# Antibody substitutions against an ArsR-type helix-turn-helix protein

The surface covered by this antibody Fv lay on a bacterial HTH arsR-type domain-containing protein. It comprised a helical face, where an isoleucine sat among acidic and polar side chains, and neighbouring strands bearing a tyrosine and a histidine.

Target sequence: MCNSNDSDVKAKFIRGFADKTRLQILQCMMDGEKTVSEIVEITQGNQSNISQHLNCLKGCGIILGRQEGKYVHYSLRNKQIEQLLTMFDVVFREVQNAVASCDKNDACLSQKGENAHDR

Starting Fv: VH: QVQLVQSGAEVKKPGSSVKVSCKASGGSSSIFFLSWVRQAPGQGLEYLGWIYSLLDTTKYNEKFKGRVTITADKSTSTAYMELSSLRSEDTAVYYCARGNRKEPHSLFSFAYWGQGTMVTVSS VL: DVVMTQSPLSLPVTLGQPASISCRSSQSLVDSDGYTFLYWFQQRPGQSPRRLIYKGSVRSSGVPDRFSGSGSGTDFTLKISRVEAEDVGVYYCMQSIQLPPTFGQGTKLEIK

Folding the sequences together gives this model.
């Protein structure tokens, strides 16, 4: 289904995190598993939108779902995902002022994108 | 074992503000969901609102809209509740409370309570 | 908001006898998946509240087994099989199925 290039697949994996709502959802799971309704409460978000992001994150292997009756309890896949999210925060705090105030960053990201169906 | 330790009693004049602190310790205290509840003398319990410290998201009981502000300092694992435009009716003990993360549906289960902070509003 | 109604509001009990406190909600506290969002708290004189029961019937850690919760839908009961001197205080039910969480008025338990 996708090209066999490791860089293409890795880029697809990394893009799975690059969404404000998804980052907030993942943060909700840093202190333990959560149901959809708990994530909706914390983020004050839309349940349909949150559920779609959860399905995408689960499908990409970033989070797990544990069934309990009709409830799904979502958690980070493993300790390594938790450590990755922690490292995102550590590095971001070092550069956050530059990222937030850099008009060139927005231009670079928009100019280097491929079309919508790229690898 | 989670412990919630609150700041000391305060005496305030009408029209002023009060800021009560609640420090969490034990377990992972950098990320937590924390609620505030108050109790006027001889009265029942009344919910004020919550904060989720990692996202700085808050929600307040509409009864207190505009007068309550809840904040957190993640580096010290401390939450703050500020009540402005104080009235004599705001005389109460103010509690912080949180759930047990090991339990399902724990956000509002209030397994742990602070010791309370008496706020007295008098002229 | 969900209205929580307790009865009785005052409960004098002879030491060693059973006590029962009723809590009624204005809507069901059981969600479509069967989870019960009903809690009981004890507040001894001069102390902060202490959670006794969650999920309608599950005792919190460290709560003596003389305390039990039961009920369904909108009607819940806290029972103390044998009242002891340290049980003096005010008991509150609370719901969290609909926000904000709301409490009953409290039931003051006294030894007569």
């Amino acid at each position: 289904m996708c090209n066999s290039n490791d860089s293409d697949v890795k880029a697809k994996f990394i893009r799975g995190f690059a969404d404000k709502t998804r980052l907030q959802i993942l943060q909700c799971m840093m202190d333990g598993e959560k149901t959809v309704s708990e994530i909706v409460e914390i983020t004050q978000g839309n349940q349909s939108n949150i559920s779609q992001h959860l399905n995408c994150l689960k499908g990409c292997g970033i989070i797990l779902g544990r069934q309990e009756g009709k409830y799904v309890h979502y958690s980070l896949r493993n300790k390594q995902i938790e450590q990755l999210l922690t490292m995102f925060d550590v590095v971001f705090r070092e550069v956050q002022n530059a990222v937030a105030s850099c008009d060139k960053n927005d231009a670079c990201l928009s100019q280097k994108g491929e079309n919508a169906h790229d690898r | 074992q989670v412990q919630l330790v609150q700041s000391g009693a305060e005496v305030k004049k009408p029209g002023s503000s009060v800021k009560v602190s609640c420090k969490a310790s034990g377990g992972s205290s950098s990320i937590f969901f924390l609620s505030w509840v108050r109790q006027a003398p001889g009265q029942g319990l009344e919910y004020l609102g919550w904060i989720y410290s990692l996202l700085d998201t808050t929600k307040y009981n509409e009864k207190f809209k505009g007068r309550v502000t809840i904040t957190a300092d993640k580096s010290t694992s401390t939450a703050y509740m500020e009540l402005s435009s104080l009235r004599s009716e705001d005389t109460a003990v103010y509690y912080c409370a949180r759930g047990n993360r090991k339990e399902p549906h724990s956000l509002f289960s209030f397994a742990y309570w602070g010791q309370g902070t008496m706020v007295t509003v008098s002229s | 908001d969900v209205v929580m109604t307790q009865s009785p509001l005052s409960l004098p009990v002879t030491l060693g006898q059973p006590a029962s406190i009723s809590c009624r909600s204005s809507q069901s506290l059981v969600d479509s998946d069967g989870y019960t969002f009903l809690y009981w708290f004890q507040q001894r004189p001069g102390q902060s509240p202490r959670r006794l029961i969650y999920k309608g019937s599950v005792r919190s850690s460290g709560v003596p087994d003389r305390f039990s919760g039961s009920g369904s839908g909108t009607d819940f009961t806290l029972k103390i099989s044998r009242v002891e001197a340290e049980d003096v205080g005010v008991y509150y039910c609370m719901q969290s199925i609909q926000l904000p969480p709301t409490f009953g008025q409290g039931t003051k338990l006294e030894i007569k």

All structures and binding outcomes were computed rather than measured, and reflect a model's assessment of the interface. HC and LC denote the antibody's heavy and light chains, each numbered sequentially. Every candidate was made from and compared with the reference, the best design up to that point.

At the start, the HC loops covered the target's helical face from Q24 to Q44, while CDR-L1 met target K70 and Y71.

## 1. LC L99→K

LC L99, in CDR-L3, rested against target E41. With lysine there, the candidate was more likely to bind, by the model, and became the reference. The lysine kept that contact, while HC Y52 stopped packing against target D31. No salt bridge appeared, but a positive charge probably suited this acidic neighbourhood better than leucine did.

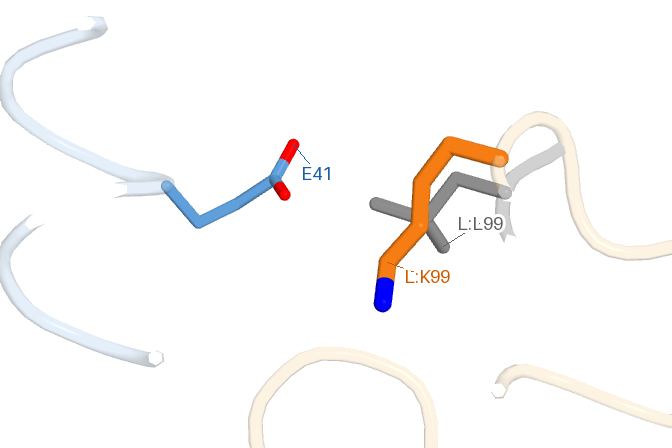
LC L99→K beside target E41, with the old side chain in gray, the new one in orange and the target in blue. Throughout, dashed lines are the polar contacts of just the one model drawn; the text counts only contacts that most of the models share.

## 2. HC L107→N

In CDR-H3, HC L107 lay across target E38, E41 and I42. Asparagine was predicted to impair binding severely and was not kept. It only grazed target K34, E38 and I42, and HC W50 lost its hydrogen bond to target E41. Although similar in size, the polar amide apparently could not reproduce leucine's close fit against the helix.

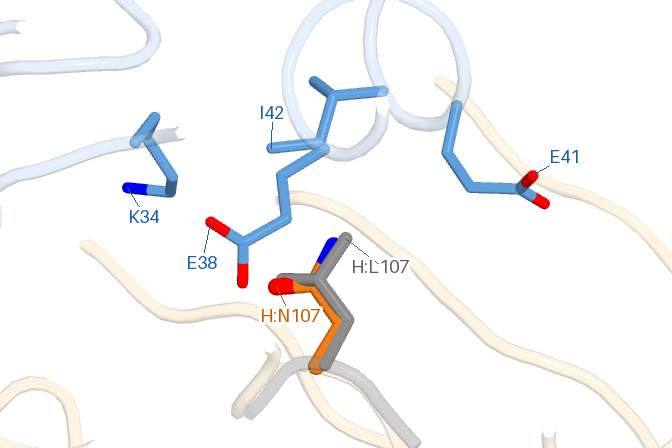
HC L107→N with target K34, E38, E41 and I42.

## 3. LC G34→D

LC G34, in CDR-L1, had no persistent contact with the target. The substitution was predicted to be neutral, and the reference stood. Aspartate found no partner either, although HC Y52 regained its packing against target D31. The position probably lay too far from the target for the added charge to matter.

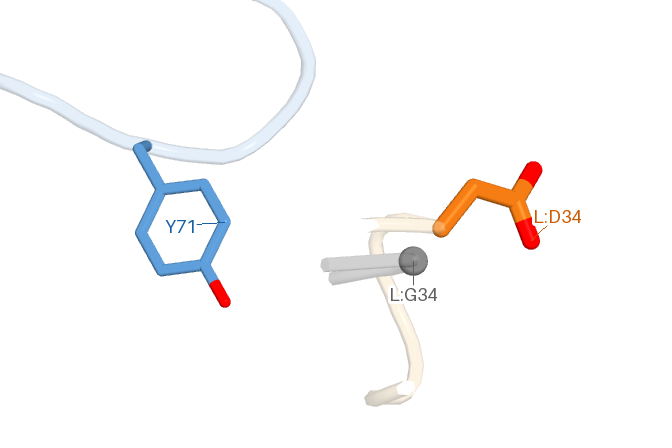
LC G34→D shown with target Y71.

## 4. HC F33→N

The ring of HC F33, in CDR-H1, leaned on target I42. The asparagine candidate was less likely to bind, by the model, and was set aside.

The new residue made no lasting contact, and hydrogen bonds from HC W50 to target E41 and from HC Y52 to the target Q27 backbone disappeared. Packing rearranged around target D31, and HC L55 reached target I42. The ring may have both covered the isoleucine and held neighbouring CDR-H2 in position.

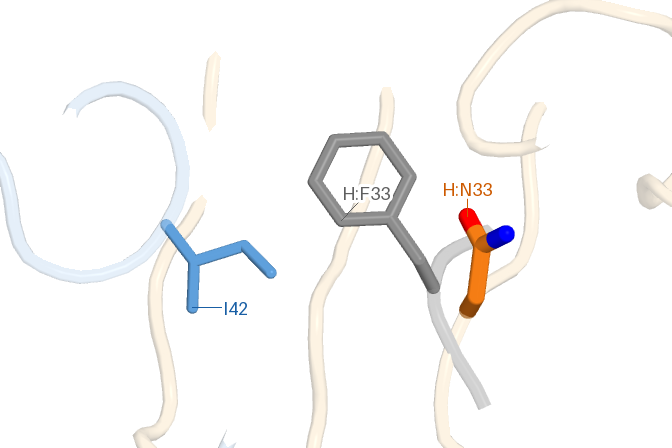
HC F33→N beside target I42.

## 5. HC W50→H

HC W50, in CDR-H2, donated a hydrogen bond to target E41 and packed against target E41, I42 and Q44. Histidine was predicted to be deleterious and was dropped. It merely brushed target E41, while HC F33 gained contact with that glutamate and HC R101 bonded to the target D31 backbone. The smaller ring probably lacked the reach to combine broad packing with a hydrogen bond.

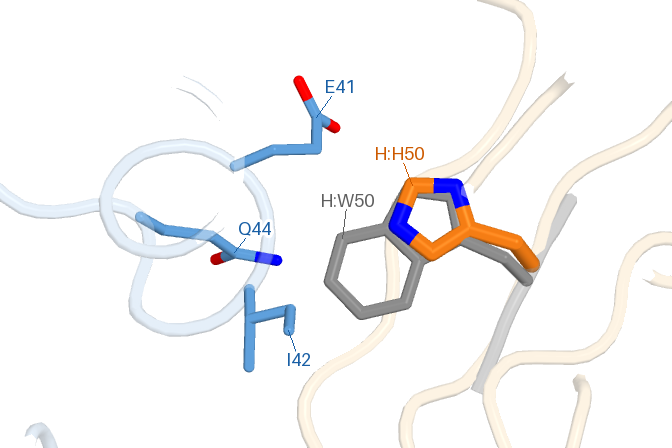
HC W50→H with target E41, I42 and Q44.

## 6. HC W50→K

Lysine replaced the same tryptophan over target E41, I42 and Q44. By the model, this candidate was far less likely to bind, so tryptophan stayed.

Lysine touched target E41 and bonded to its backbone, but formed no salt bridge and lost the other contacts. HC Y52 and L54 also lost interactions with target Q27. A flexible, positively charged chain seemed a poor replacement for the broad, rigid indole, even beside an acid.

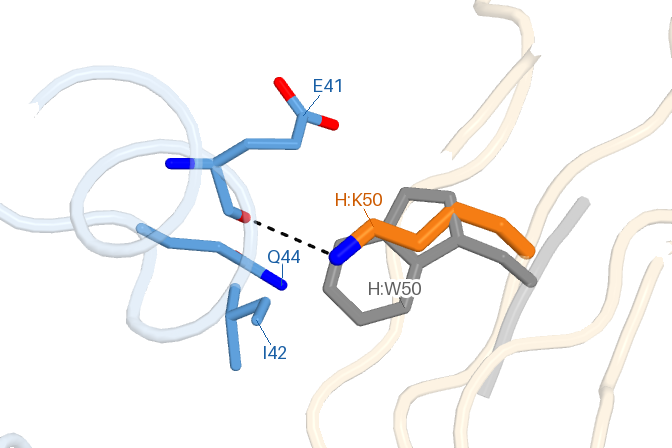
HC W50→K with target E41, I42 and Q44.

## 7. HC Y52→E

HC Y52, in CDR-H2, sat against target C28 and I42 and formed hydrogen bonds to target D31 and the Q27 backbone. Glutamate was predicted to impair binding and was not carried forward. Of those interactions it kept only the packing against target I42, and it brought a negative charge close to target D31. Repulsion and loss of the ring were both plausible causes.

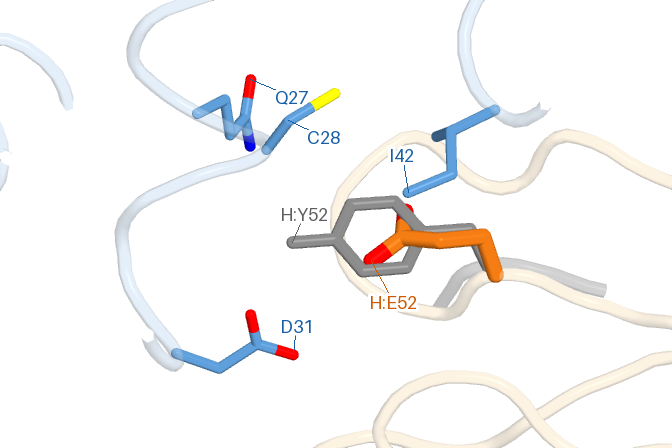
HC Y52→E with target Q27, C28, D31 and I42.

## 8. HC L107→I

HC L107, in contact with target E38, E41 and I42, was exchanged for its isomer. The substitution was predicted to be strongly deleterious, and leucine remained. The model could not place the complex reliably, so there were no contacts to interpret. Isoleucine branches closer to the backbone, which may have disturbed the loop or its fit. Hydrophobicity alone appeared insufficient here.

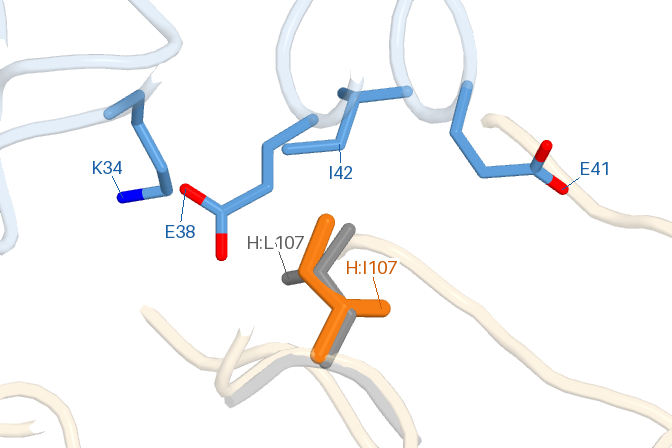
HC L107→I with target K34, E38, E41 and I42.

## 9. HC L107→G

Glycine removed the side chain that spanned target E38, E41 and I42. The candidate was much less likely to bind, by the model, and was discarded. The position no longer held any stable contact, and packing shifted around target D31 and Q44. Together with asparagine and isoleucine, this suggested that the site depended on leucine's particular nonpolar shape.

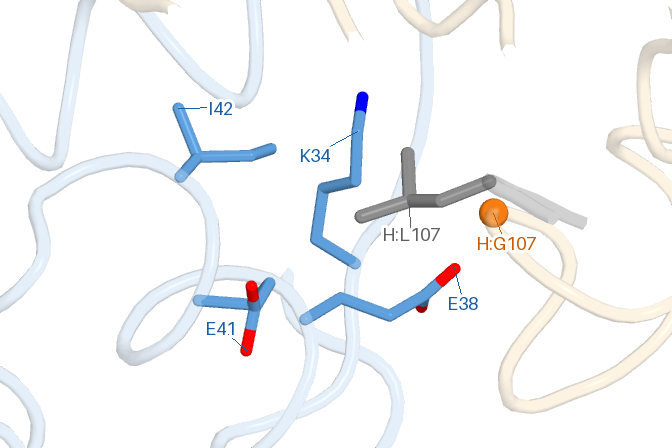
HC L107→G with target K34, E38, E41 and I42.

## 10. HC P104→T

HC P104, in CDR-H3, made only glancing contact with target E38 and H73. Threonine left predicted binding essentially unchanged and was not adopted. It settled against target H73, and HC R101 gained a hydrogen bond to the target D31 backbone. These additions were perhaps too peripheral to matter, or were offset by greater loop flexibility.

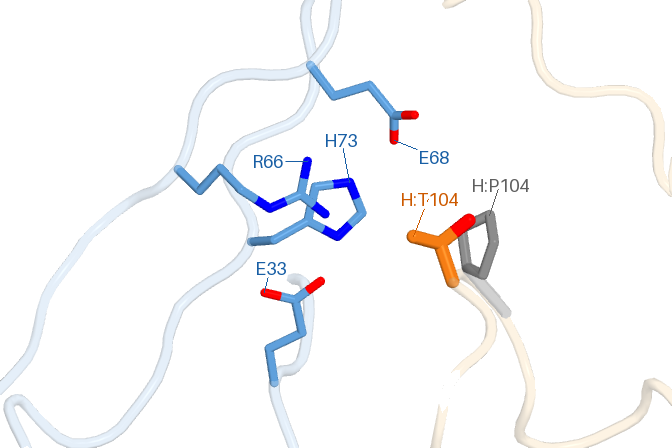
HC P104→T with target E33, R66, E68 and H73.

## 11. LC S32→F

LC S32, in CDR-L1, scarcely reached target K70. Phenylalanine was predicted to be neutral, leaving the reference as it was. The ring lay against that lysine, and LC D31 gained packing against target Y71. Covering a flexible, probably exposed lysine may have offered little benefit.

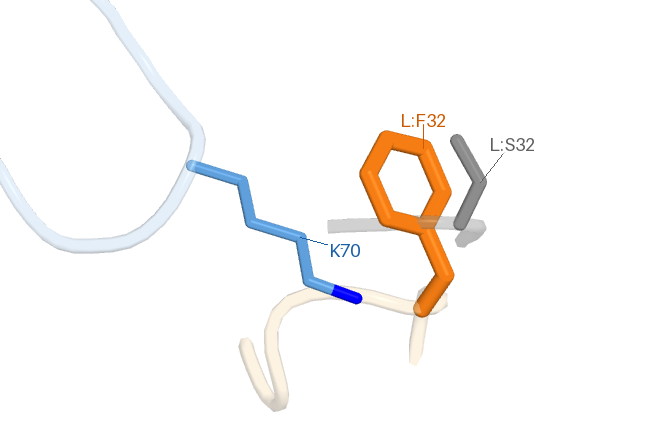
LC S32→F beside target K70.

## 12. HC L55→H

HC L55, in CDR-H2, rested on the helix at target Q24 and Q27. The model predicted that histidine would impair binding, so leucine was retained.

Histidine kept only the contact with target Q27, which HC L54 lost. Hydrogen bonds from HC W50 to target E41 and from HC T57 to the target I42 backbone also disappeared. The flat, more polar ring probably changed how the whole loop sat.

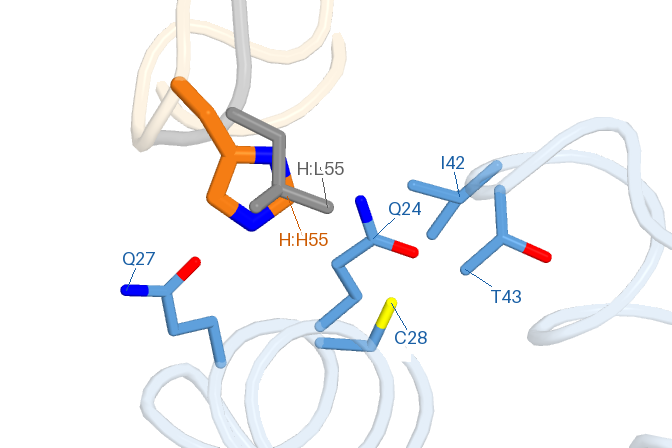
HC L55→H with target Q24, Q27, C28, I42 and T43.

## 13. LC Y35→H

LC Y35, in CDR-L1, packed against target Y71. The histidine candidate was about as likely to bind as the reference, by the model, and was not taken forward. The contact persisted, suggesting that a smaller aromatic ring could do the same job.

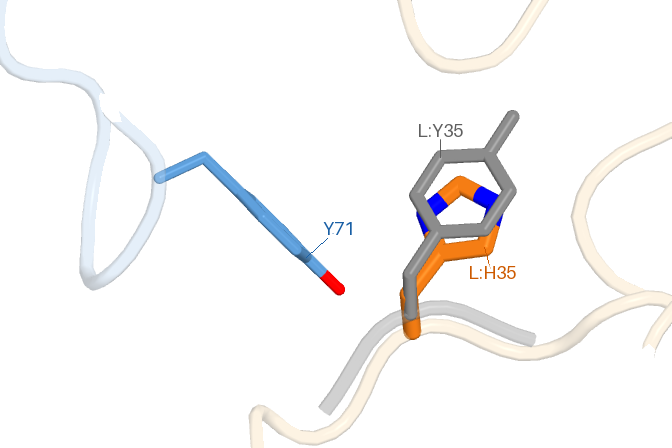
LC Y35→H beside target Y71.

## 14. LC D33→Y

LC D33, also in CDR-L1, touched target K70 and Y71. Tyrosine was predicted to improve binding and joined LC K99 in the new reference.

It contacted the same target residues, and HC Y52 again packed against target D31. The aspartate had shown no salt bridge to target K70, so its charge may have contributed little. A ring probably offered a better surface for the lysine's hydrocarbon stem and the adjacent tyrosine.

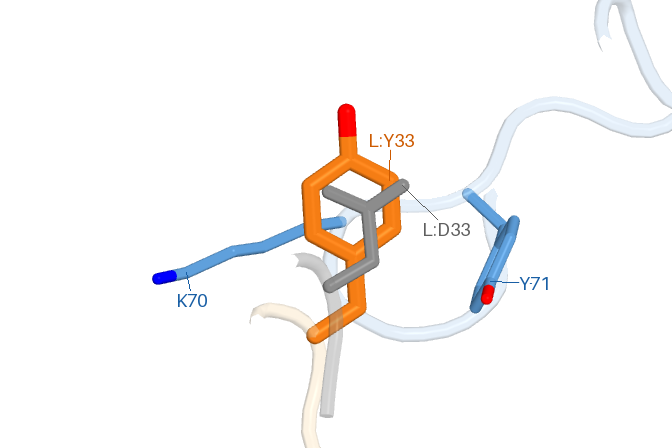
LC D33→Y with target K70 and Y71.

## 15. HC Y52→F

In the new reference, HC Y52 formed hydrogen bonds to target D31 and the Q27 and C28 backbones, and lay against target C28, D31 and I42. Removing its hydroxyl was predicted to be neutral, and tyrosine stayed.

Phenylalanine lost the hydrogen bonds but packed against target Q27, C28 and I42, while HC I31 reached target M30. Read alongside the glutamate candidate, this suggested that the ring mattered more than the hydroxyl, whose bonds may only have repaid the cost of leaving water.

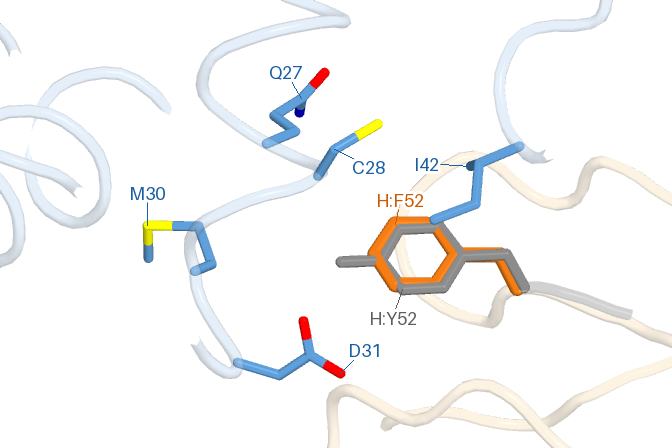
HC Y52→F with target Q27, C28, M30, D31 and I42.

## 16. LC F37→W

LC F37, in CDR-L1, only skimmed target Y71. Tryptophan was predicted to be beneficial and entered the reference alongside LC Y33 and K99.

Its own contact stayed marginal. HC H105 gained packing against target H73, while the HC T58 backbone lost a hydrogen bond to target Q44. The contacts did not clearly explain the gain, though the larger ring may have supported the adjacent loops.

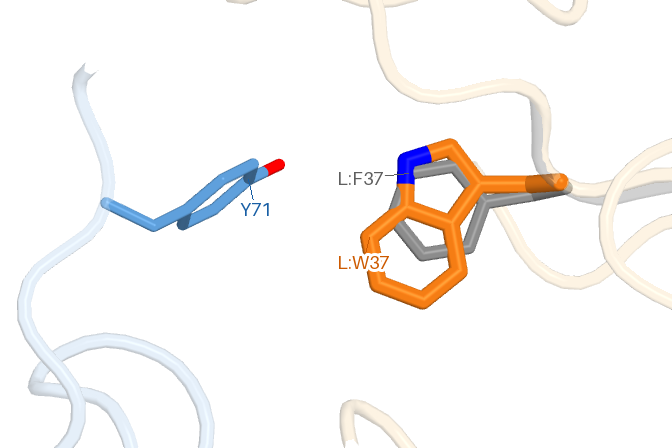
LC F37→W shown with target Y71.

## 17. HC P104→S

HC P104 now lay in faint contact with target R66 and H73. Serine made no appreciable difference to predicted binding, and proline was kept. The serine only brushed target E33, R66 and H73, and the HC T58 backbone bond to target Q44 returned. As with threonine, this position seemed to tolerate a small polar residue.

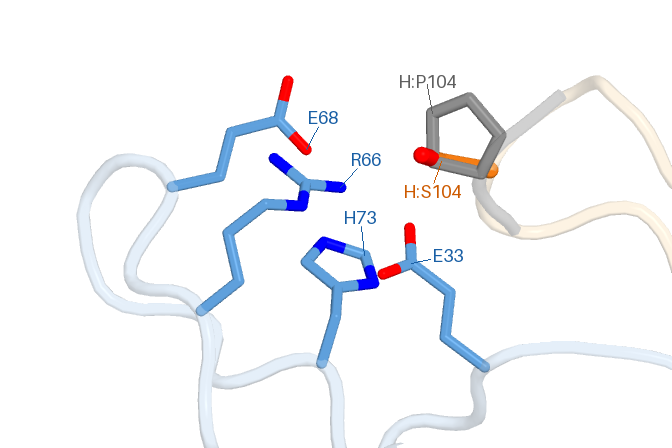
HC P104→S with target E33, R66, E68 and H73.

## The final design

The best design was candidate 16, carrying LC D33→Y + F37→W + L99→K. By the model, it was far more likely to bind than the starting Fv, and its interface was predicted with confidence.

Final Fv: VH: QVQLVQSGAEVKKPGSSVKVSCKASGGSSSIFFLSWVRQAPGQGLEYLGWIYSLLDTTKYNEKFKGRVTITADKSTSTAYMELSSLRSEDTAVYYCARGNRKEPHSLFSFAYWGQGTMVTVSS VL: DVVMTQSPLSLPVTLGQPASISCRSSQSLVDSYGYTWLYWFQQRPGQSPRRLIYKGSVRSSGVPDRFSGSGSGTDFTLKISRVEAEDVGVYYCMQSIQKPPTFGQGTKLEIK

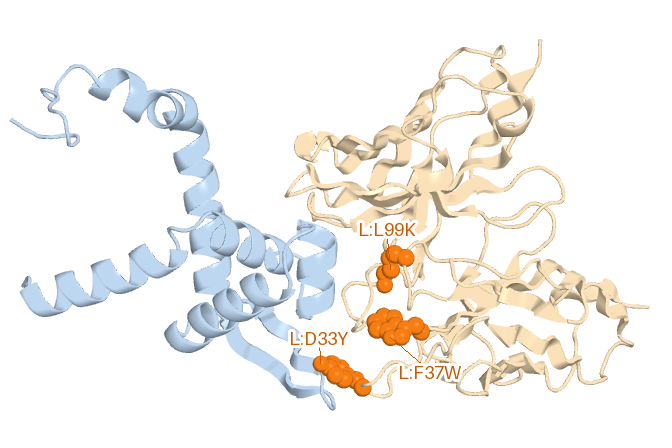
The whole final complex, with the target in pale blue, the binder in pale orange and the side chains that differ from the start as orange spheres.

## What this target wants from a binder

The predictions favored a closely fitted aromatic and aliphatic core over target E38, E41 and I42. That meant leucine at HC 107, tryptophan at HC 50, phenylalanine at HC 33 and either tyrosine or phenylalanine at HC 52, with leucine at HC 55 covering target Q24 and Q27.

Around that core, they favored lysine at LC 99 near target E41, tyrosine at LC 33 against target K70 and Y71, and tryptophan at LC 37. LC 32, 34 and 35 and HC 104 tolerated the substitutions tried without predicted benefit, even where contacts were added.

The predictions argued against reshaping HC L107, even to its isomer, and against trading the core's rings or leucines for polar or charged residues. They also disfavored an acid at HC 52, beside target D31. Positive charge near target E41 was predicted to help at LC 99, where the packing against that glutamate survived, but to be very costly at HC 50, where it replaced a central aromatic ring.